How does an antibody grip a surface where long, flexible lysines and polar amides surround a few exposed hydrocarbon side chains? It has to cover the greasy parts while offering each charged or polar group something in exchange for the water it displaces. That is the problem posed by our target, a bacterial HEPN domain-containing protein, at a site built from helices and loops. All the structures and binding outcomes we will discuss are computed predictions, not measurements.

Here is the target: MSKPELDNLVKIKKLKDEPPSRSEYDGMLSAAKTRLRDAQNEDLDSDSQFDLAYGAAHRLAAATLRREGYRSEDRITVFQTLVHTVGTDKADIQIFIRAHNERNLAEYEGRTEIDGELLAEVIRCTKTLEANVAKLAPPPEKEKS

And here is the starting antibody Fv: VH: QVQLQESGPGLVKPSETLSLTCTVSGFSLSKSGVHWVRQAPGKGLEWLGVISHDGGTEYNTPFTSRLTISVDTSKNQFSLKLSSVTAADTAVYYCARSNGQGFDHWGQGTLVTVSS VL: EIVLTQSPDFQSVTPKEKVTITCRASQSGPFTIHWYQQKPDQSPKLLIKHASQLESGIPSRFSGSGSGTDFTLTINSLEAEDAATYYCQQDSLLTFTFGQGTKLEIK

Folding the sequences together gives this model.
């Protein structure tokens, strides 16, 4: 049962409670699908592919939290909670965390090169995440009061 | 302005209970956890536990049998009690705030000496 | 349990040097790292959150990097006021562990 662990994170202010929204959830999944598809286009430069793959991963991870009725503004926390929402392999979560850190370094330090092995791993991990999220029942169309 | 301040007795006898208070101001208690961290003289930092304004707690595993952290929201006070103390519990005790991303504000610390 | 080992334990440094401090986790896991500075007789101060995000008000000569089990704090051009003890902290959501510290002194 993942809900007790998520509620503990609300207690220590890592997460906020927020009722789920079907339209938000559907939009997050649709945006992630498009980005993951585009990230696999090898005609794009590796930096563009990386941004798209990372953006897809974050949207999928955030969608699973939103499906469970939680939110976080901290992207690292969003990836870490995948162990409790989808049961994502800890090694895959480390890849998402590494991807976040490399994205921040590229913005700050002006890096023009992304490790091709990291890009491939992010795409692989995101495809696995998408497949696992697709198995989940979406939140209801209308929230109960 | 965010402020945290530890207070309590500076000297505690072995086997007794160490009792400290952290008084806070300048931030929303509903958005922050308050952590307790200690530092033995000349040593590193050791996390003890965390509490939220609604009383939810998590403790570092070695301390689960001796440590109690509590809150009195009407006084903006967080309390720490550590039972059955020994000389090994001599340390500077800090309270610190976190919004879930590192400990961004710390009190000045208060030294507690455990001695006969 | 995750143990953080910092290197070096102590380093005597010259102003304007580039200084690198490492933090190694005993095992991999879905944790993140924060870095703190503690000057003598002062409370710790948050420098870096999530391995690489500089905290507001911290000079840009400080930077952090790393992932997995190996993390680095870098001071690109050391200033005299940077003489302090530096700690890494792992954050596994509900548990927190500090490294043993790295002390920097000015030559």
């Amino acid at each position: 049962m993942s809900k007790p662990e998520l509620d503990n994170l609300v207690k220590i202010k890592k997460l906020k409670d927020e009722p789920p929204s079907r339209s938000e959830y559907d939009g997050m999944l649709s945006a992630a699908k498009t980005r993951l598809r585009d990230a696999q286009n090898e005609d794009l430069d590796s930096d563009s592919q990386f941004d798209l793959a990372y953006g897809a991963a974050h949207r999928l991870a955030a969608a699973t939290l939103r499906r469970e009725g939680y939110r976080s503004e901290d992207r690292i926390t969003v990836f870490q909670t995948l162990v409790h929402t989808v049961g994502t392999d800890k090694a895959d979560i480390q890849i998402f965390i590494r991807a976040h850190n490399e994205r921040n370094l590229a913005e700050y330090e002006g890096r023009t090169e992304i490790d091709g092995e990291l890009l491939a791993e992010v795409i692989r991990c995101t495809k696995t995440l998408e497949a696992n999220v697709a198995k989940l029942a979406p939140p209801p169309e209308k929230e109960k009061s | 302005q965010v402020q945290l301040q530890e207070s309590g007795p500076g000297l505690v006898k072995p086997s007794e209970t160490l009792s400290l208070t952290c008084t806070v101001s300048g931030f929303s208690l509903s958005k922050s956890g308050v952590h307790w961290v200690r530092q033995a003289p000349g040593k590193g930092l050791e996390w003890l536990g965390v509490i939220s304004h609604d009383g939810g707690t998590e403790y570092n595993t070695p301390f689960t049998s001796r440590l109690t952290i509590s809150v009195d929201t009407s006084k903006n006070q967080f309390s720490l009690k550590l039972s059955s103390v020994t000389a090994a519990d001599t340390a500077v005790y800090y309270c610190a705030r976190s919004n879930g991303q590192g400990f961004d504000h710390w009190g000045q610390g208060t030294l507690v000496t455990v001695s006969s | 349990e995750i143990v953080l080992t910092q290197s070096p334990d102590f380093q005597s440094v010259t102003p304007k040097e580039k200084v690198t401090i490492t933090c190694r986790a005993s095992q991999s896991g879905p944790f993140t790292i924060h870095w703190y500075q503690q000057k003598p007789d002062q409370s710790p101060k948050l420098l870096i959150k999530h391995a690489s995000q500089l905290e507001s008000g911290i000079p840009s000569r400080f930077s952090g990097s790393g992932s997995g089990t190996d993390f680095t704090l870098t001071i690109n051009s050391l200033e005299a006021e940077d003489a302090a003890t530096y700690y890494c902290q792992q954050d596994s959501l509900l548990t927190f562990t500090f490294g043993q510290g790295t002390k920097l002194e000015i030559k």

Numbering runs sequentially along each chain. Each variant is made from, and compared with, the best design so far, which we call the working design.

We begin with light-chain A51K, in CDR-L2, where the alanine only grazes target Asn101. The change is predicted to be strongly deleterious. No reliable model of the complex emerges, but target Arg98 is nearby, so a positive charge may be unwelcome. We keep the alanine.

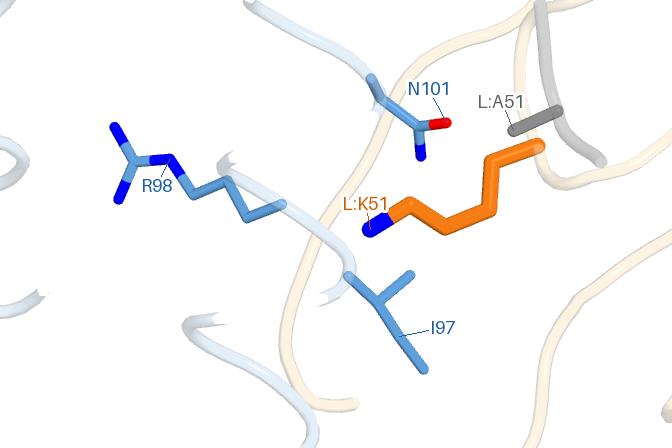
Light-chain A51K, with the old side chain in gray, the new one in orange, and target Ile97, Arg98 and Asn101 in blue. Only one of the repeated predictions is pictured each time, with dashes for its possible hydrogen bonds; the description keeps to bonds found in a majority of the models.

Now consider light-chain D91P, in CDR-L3. The aspartate forms a salt bridge with target Lys14 and a backbone hydrogen bond to target Gln80. This is also predicted to be strongly deleterious, and we discard it. The binding geometry becomes uncertain, plausibly because proline both removes the lysine's charged partner and constrains the loop.

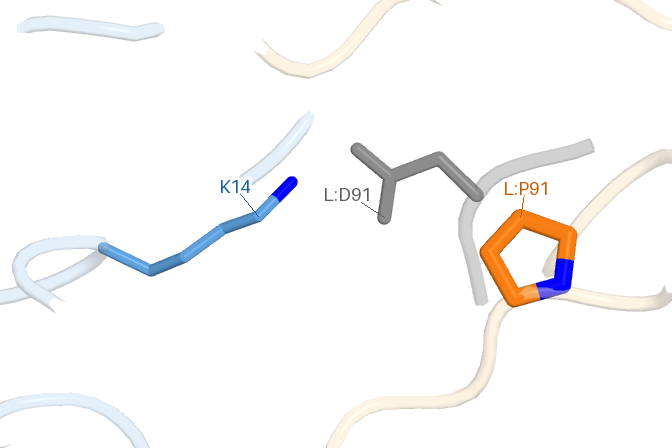
Light-chain D91P beside target Lys14.

Light-chain A51L returns to the alanine near target Asn101. Here the prediction is neutral. Leucine rests against target Ile97 and Asn101, while other contacts come and go. There appears to be room, suggesting that lysine's trouble is charge more than size. The working design stays as it is.

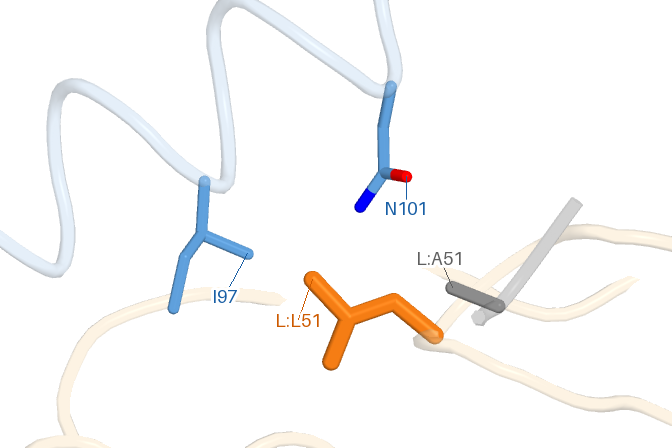
Light-chain A51L with target Ile97 and Asn101.

Next comes heavy-chain S30A/light-chain Q53V. The serine makes a backbone hydrogen bond to target Lys13, and the glutamine lies against target Asn104. The pair is predicted to be deleterious and is dropped. Alanine has no lasting contact, valine only brushes target Asn101, and hydrogen bonds to target Lys14 and Asp74 disappear elsewhere. That broader loss may matter, but we cannot blame either change alone.

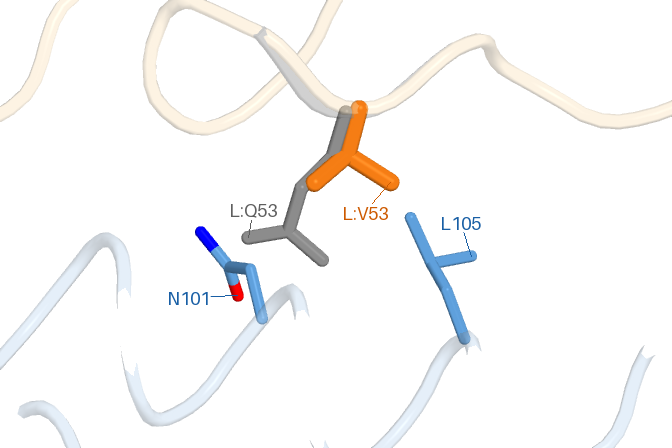
Light-chain Q53V near target Asn101 and Leu105, with the old binder superimposed on the new pose.

In heavy-chain L29P/light-chain F96I, we replace a leucine that hardly reaches target Lys13 and a phenylalanine that presses against target Lys14. A strongly deleterious effect is predicted, so both originals stay. The antibody cannot be placed with confidence. Proline could distort CDR-H1, or the lysine could miss its aromatic neighbour.

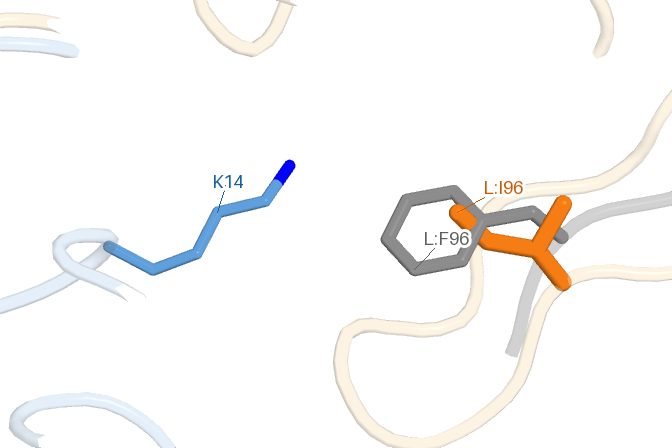
Light-chain F96I beside target Lys14.

What about heavy-chain S32Y/G33A? Both original CDR-H1 residues make only glancing contact with target Lys13. This variant is predicted to be beneficial, and it becomes the working design. Tyrosine remains at the margin, while alanine settles against target Ile12 and Lys13. Its methyl group probably fills a small gap, although the tyrosine may contribute too.

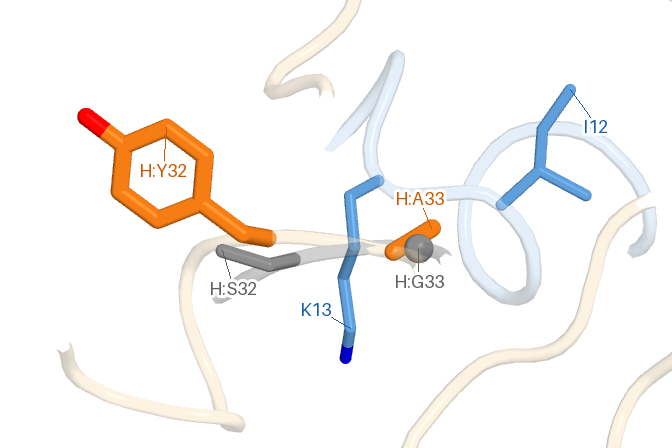
Heavy-chain S32Y/G33A with target Ile12 and Lys13.

Moving to CDR-H2, we have heavy-chain D54R/G56N. The aspartate has no consistent partner, and the glycine just reaches target Lys11. The prediction is deleterious, and we keep neither change. Arginine finds no partner, asparagine lies against that lysine, and heavy-chain Ser52 loses its hydrogen bond to the lysine's backbone. Crowding could be responsible, as could added positive charge near a lysine-rich stretch.

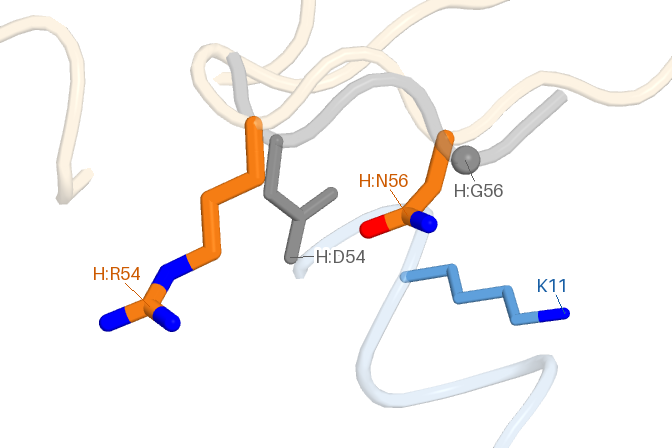
Heavy-chain D54R/G56N near target Lys11.

Light-chain L93V alters a CDR-L3 leucine that now sits against target Leu9, Gln80 and Thr81. It is predicted to be strongly deleterious. Valine retains target Leu9 and makes a backbone hydrogen bond to target Lys14, but gives up the other two contacts. The shorter, beta-branched side chain apparently cannot span this patch, so leucine stays.

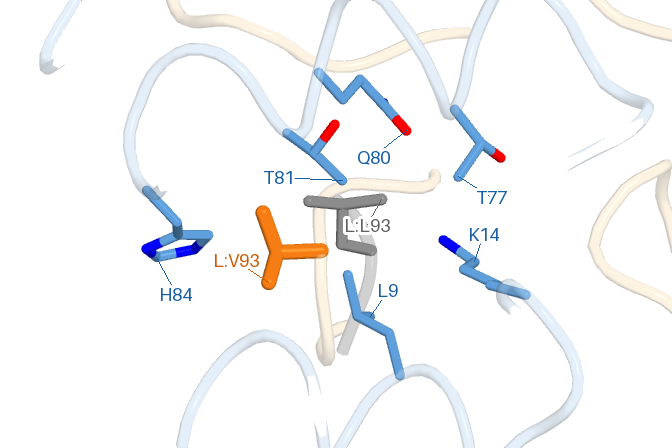
Light-chain L93V among target Leu9, Lys14, Gln80 and Thr81.

With light-chain S52Q, we lengthen a CDR-L2 residue that touches target Leu105. The change is predicted to be neutral and is not carried forward. Glutamine keeps that contact and adds hydrogen bonds to target Asn101, including its backbone. These may only repay the cost of dehydrating and ordering a flexible side chain.

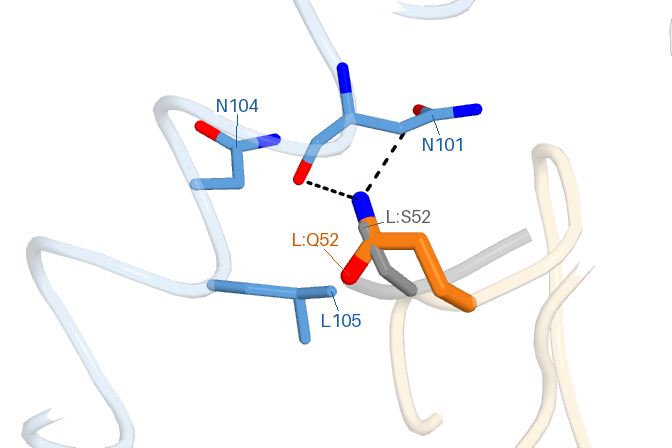
Light-chain S52Q with target Asn101, Asn104 and Leu105.

Heavy-chain L29I/light-chain L93H replaces two leucines, the first skimming target Lys13 and the second covering target Leu9, Gln80 and Thr81. Together they are predicted to be strongly deleterious, and we set them aside. There is no dependable pose to inspect. A polar ring may fit the light-chain leucine's patch poorly, though the heavy-chain change could share the blame.

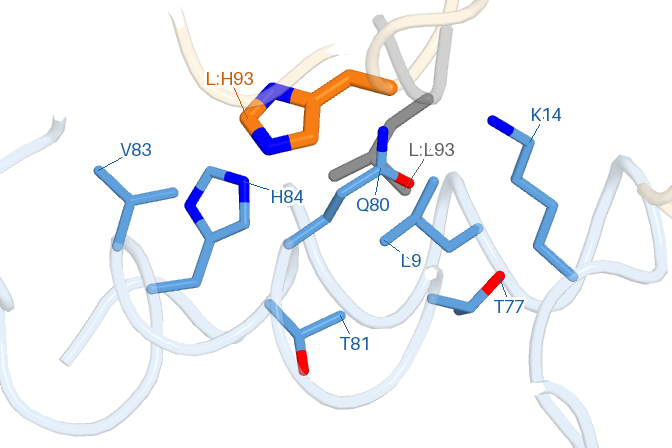
Light-chain L93H among target Leu9, Gln80, Thr81 and His84.

Now take light-chain Q53T/L94T. The glutamine contacts target Asn104, and the leucine contacts target Asn8, Leu9 and Ile12. The predicted effect is neutral, leaving the working design unchanged. Light-chain Thr53 hydrogen-bonds to target Asn104, while light-chain Thr94 scarcely reaches the leucine's partners. A gain may offset a loss, or neither position may matter much.

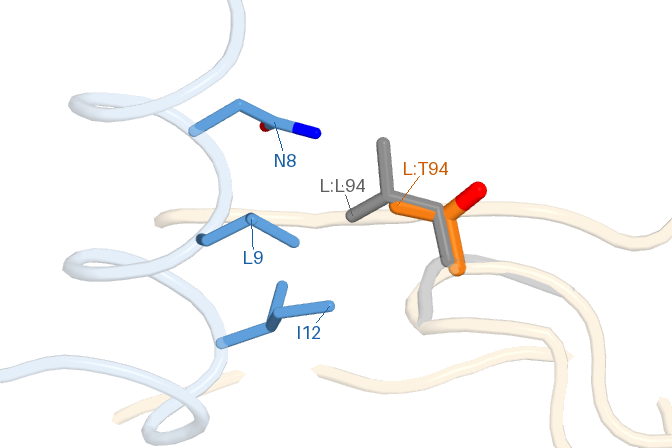
Light-chain L94T with target Asn8, Leu9 and Ile12.

Back in CDR-H1, heavy-chain S30D/A33Y replaces the serine whose backbone bonds to target Lys13 and the alanine lying against target Ile12 and Lys13. This comes out strongly deleterious in the prediction and is discarded. Aspartate makes no stable contact, and tyrosine meets target Lys14 instead. Heavy-chain Asp54 gains a salt bridge to target Lys13, but heavy-chain Val50, His53 and Gln101 lose contacts. Such rearrangement suggests the ring is too large, though the aspartate may also be at fault.

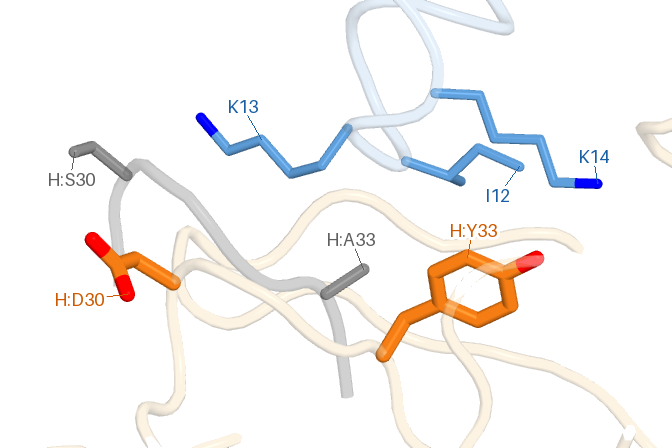
Heavy-chain S30D/A33Y with target Ile12, Lys13 and Lys14.

Heavy-chain S52G changes the CDR-H2 serine that hydrogen-bonds to the backbone of target Lys11. It is predicted to be beneficial and joins the working design. Yet glycine only grazes target Lys11 and Lys13, and heavy-chain Ser30 loses its backbone hydrogen bond. The contacts do not explain the gain; perhaps glycine lets the loop settle with less strain.

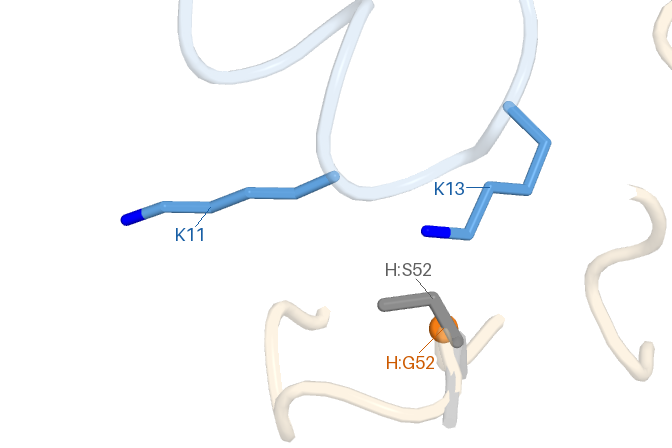
Heavy-chain S52G near target Lys11 and Lys13.

We turn to heavy-chain G100P/light-chain D91E. The CDR-H3 glycine lightly touches target Lys13, Lys14 and Asp74, while the aspartate holds target Lys14 and Gln80. The prediction is beneficial, and both changes enter the working design. Proline nestles against target Lys14 and Asp74, and glutamate preserves the salt bridge and backbone hydrogen bond. Heavy-chain Gln101 trades its contact with target Asp74 for hydrogen bonds to target Thr77 and Gln80, though some hydrophobic packing elsewhere is lost. A stiffer loop or a longer-reaching acid could help, and this variant cannot separate them.

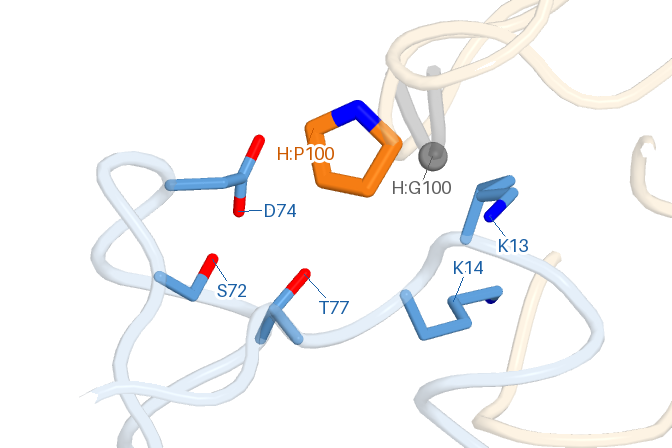
Heavy-chain G100P with target Lys13, Lys14, Ser72, Asp74 and Thr77.

Heavy-chain G56D puts an acid in place of a glycine that skims target Lys11 and Ile12. It is predicted to be deleterious, so glycine stays. Aspartate touches the lysine without forming a salt bridge, and heavy-chain Asp54 loses its own contact there. As with the earlier asparagine, a side chain here may crowd or strain the loop.

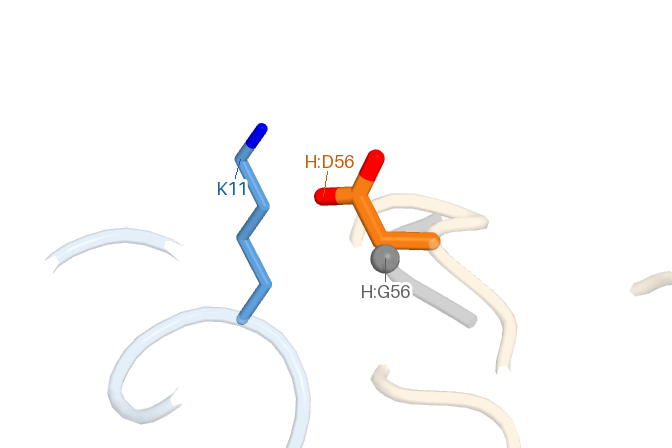
Heavy-chain G56D beside target Lys11.

The best design overall therefore carries heavy-chain S32Y/G33A/S52G/G100P and light-chain D91E. It is predicted to be a large improvement on the start, with a confidently modelled interface.

Here is its sequence: VH: QVQLQESGPGLVKPSETLSLTCTVSGFSLSKYAVHWVRQAPGKGLEWLGVIGHDGGTEYNTPFTSRLTISVDTSKNQFSLKLSSVTAADTAVYYCARSNPQGFDHWGQGTLVTVSS VL: EIVLTQSPDFQSVTPKEKVTITCRASQSGPFTIHWYQQKPDQSPKLLIKHASQLESGIPSRFSGSGSGTDFTLTINSLEAEDAATYYCQQESLLTFTFGQGTKLEIK

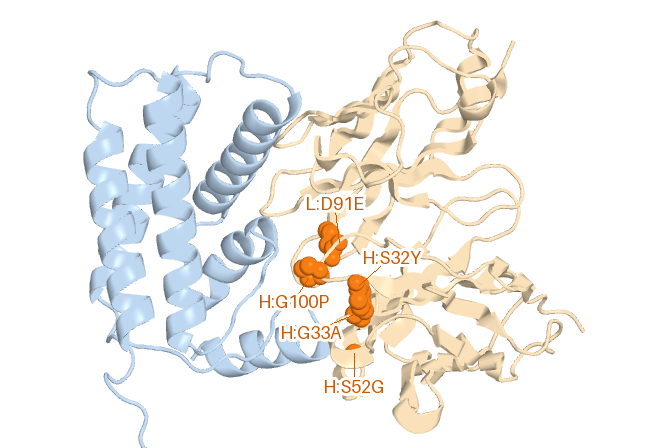
The whole final complex, with the target in pale blue, the binder in pale orange, and side chains that differ from the start as orange spheres.

So what does this target want? Around target Lys14, the predictions favor an acid at light-chain 91, accompanied by light-chain Phe96 and heavy-chain Pro100. They favor leucine at light-chain 93, reaching from target Leu9 to Gln80 and Thr81. Along target Lys11 to Lys13, they favor small residues: alanine at heavy-chain 33 and glycine at heavy-chain 52 and 56. In the final model, heavy-chain Gly52 hydrogen-bonds to target Lys11, backbone to backbone, while heavy-chain His53 and Gln101 and light-chain His50 supply further polar contacts.

Light-chain 51 and 52 appear to accept larger uncharged residues without reward. The predictions argue against lysine at light-chain 51, proline at light-chain 91, a shorter side chain at light-chain 93 and, less certainly, bulk at heavy-chain 33. Above all, they favor a good fit around the target's lysines over simply adding hydrogen bonds or negative charge.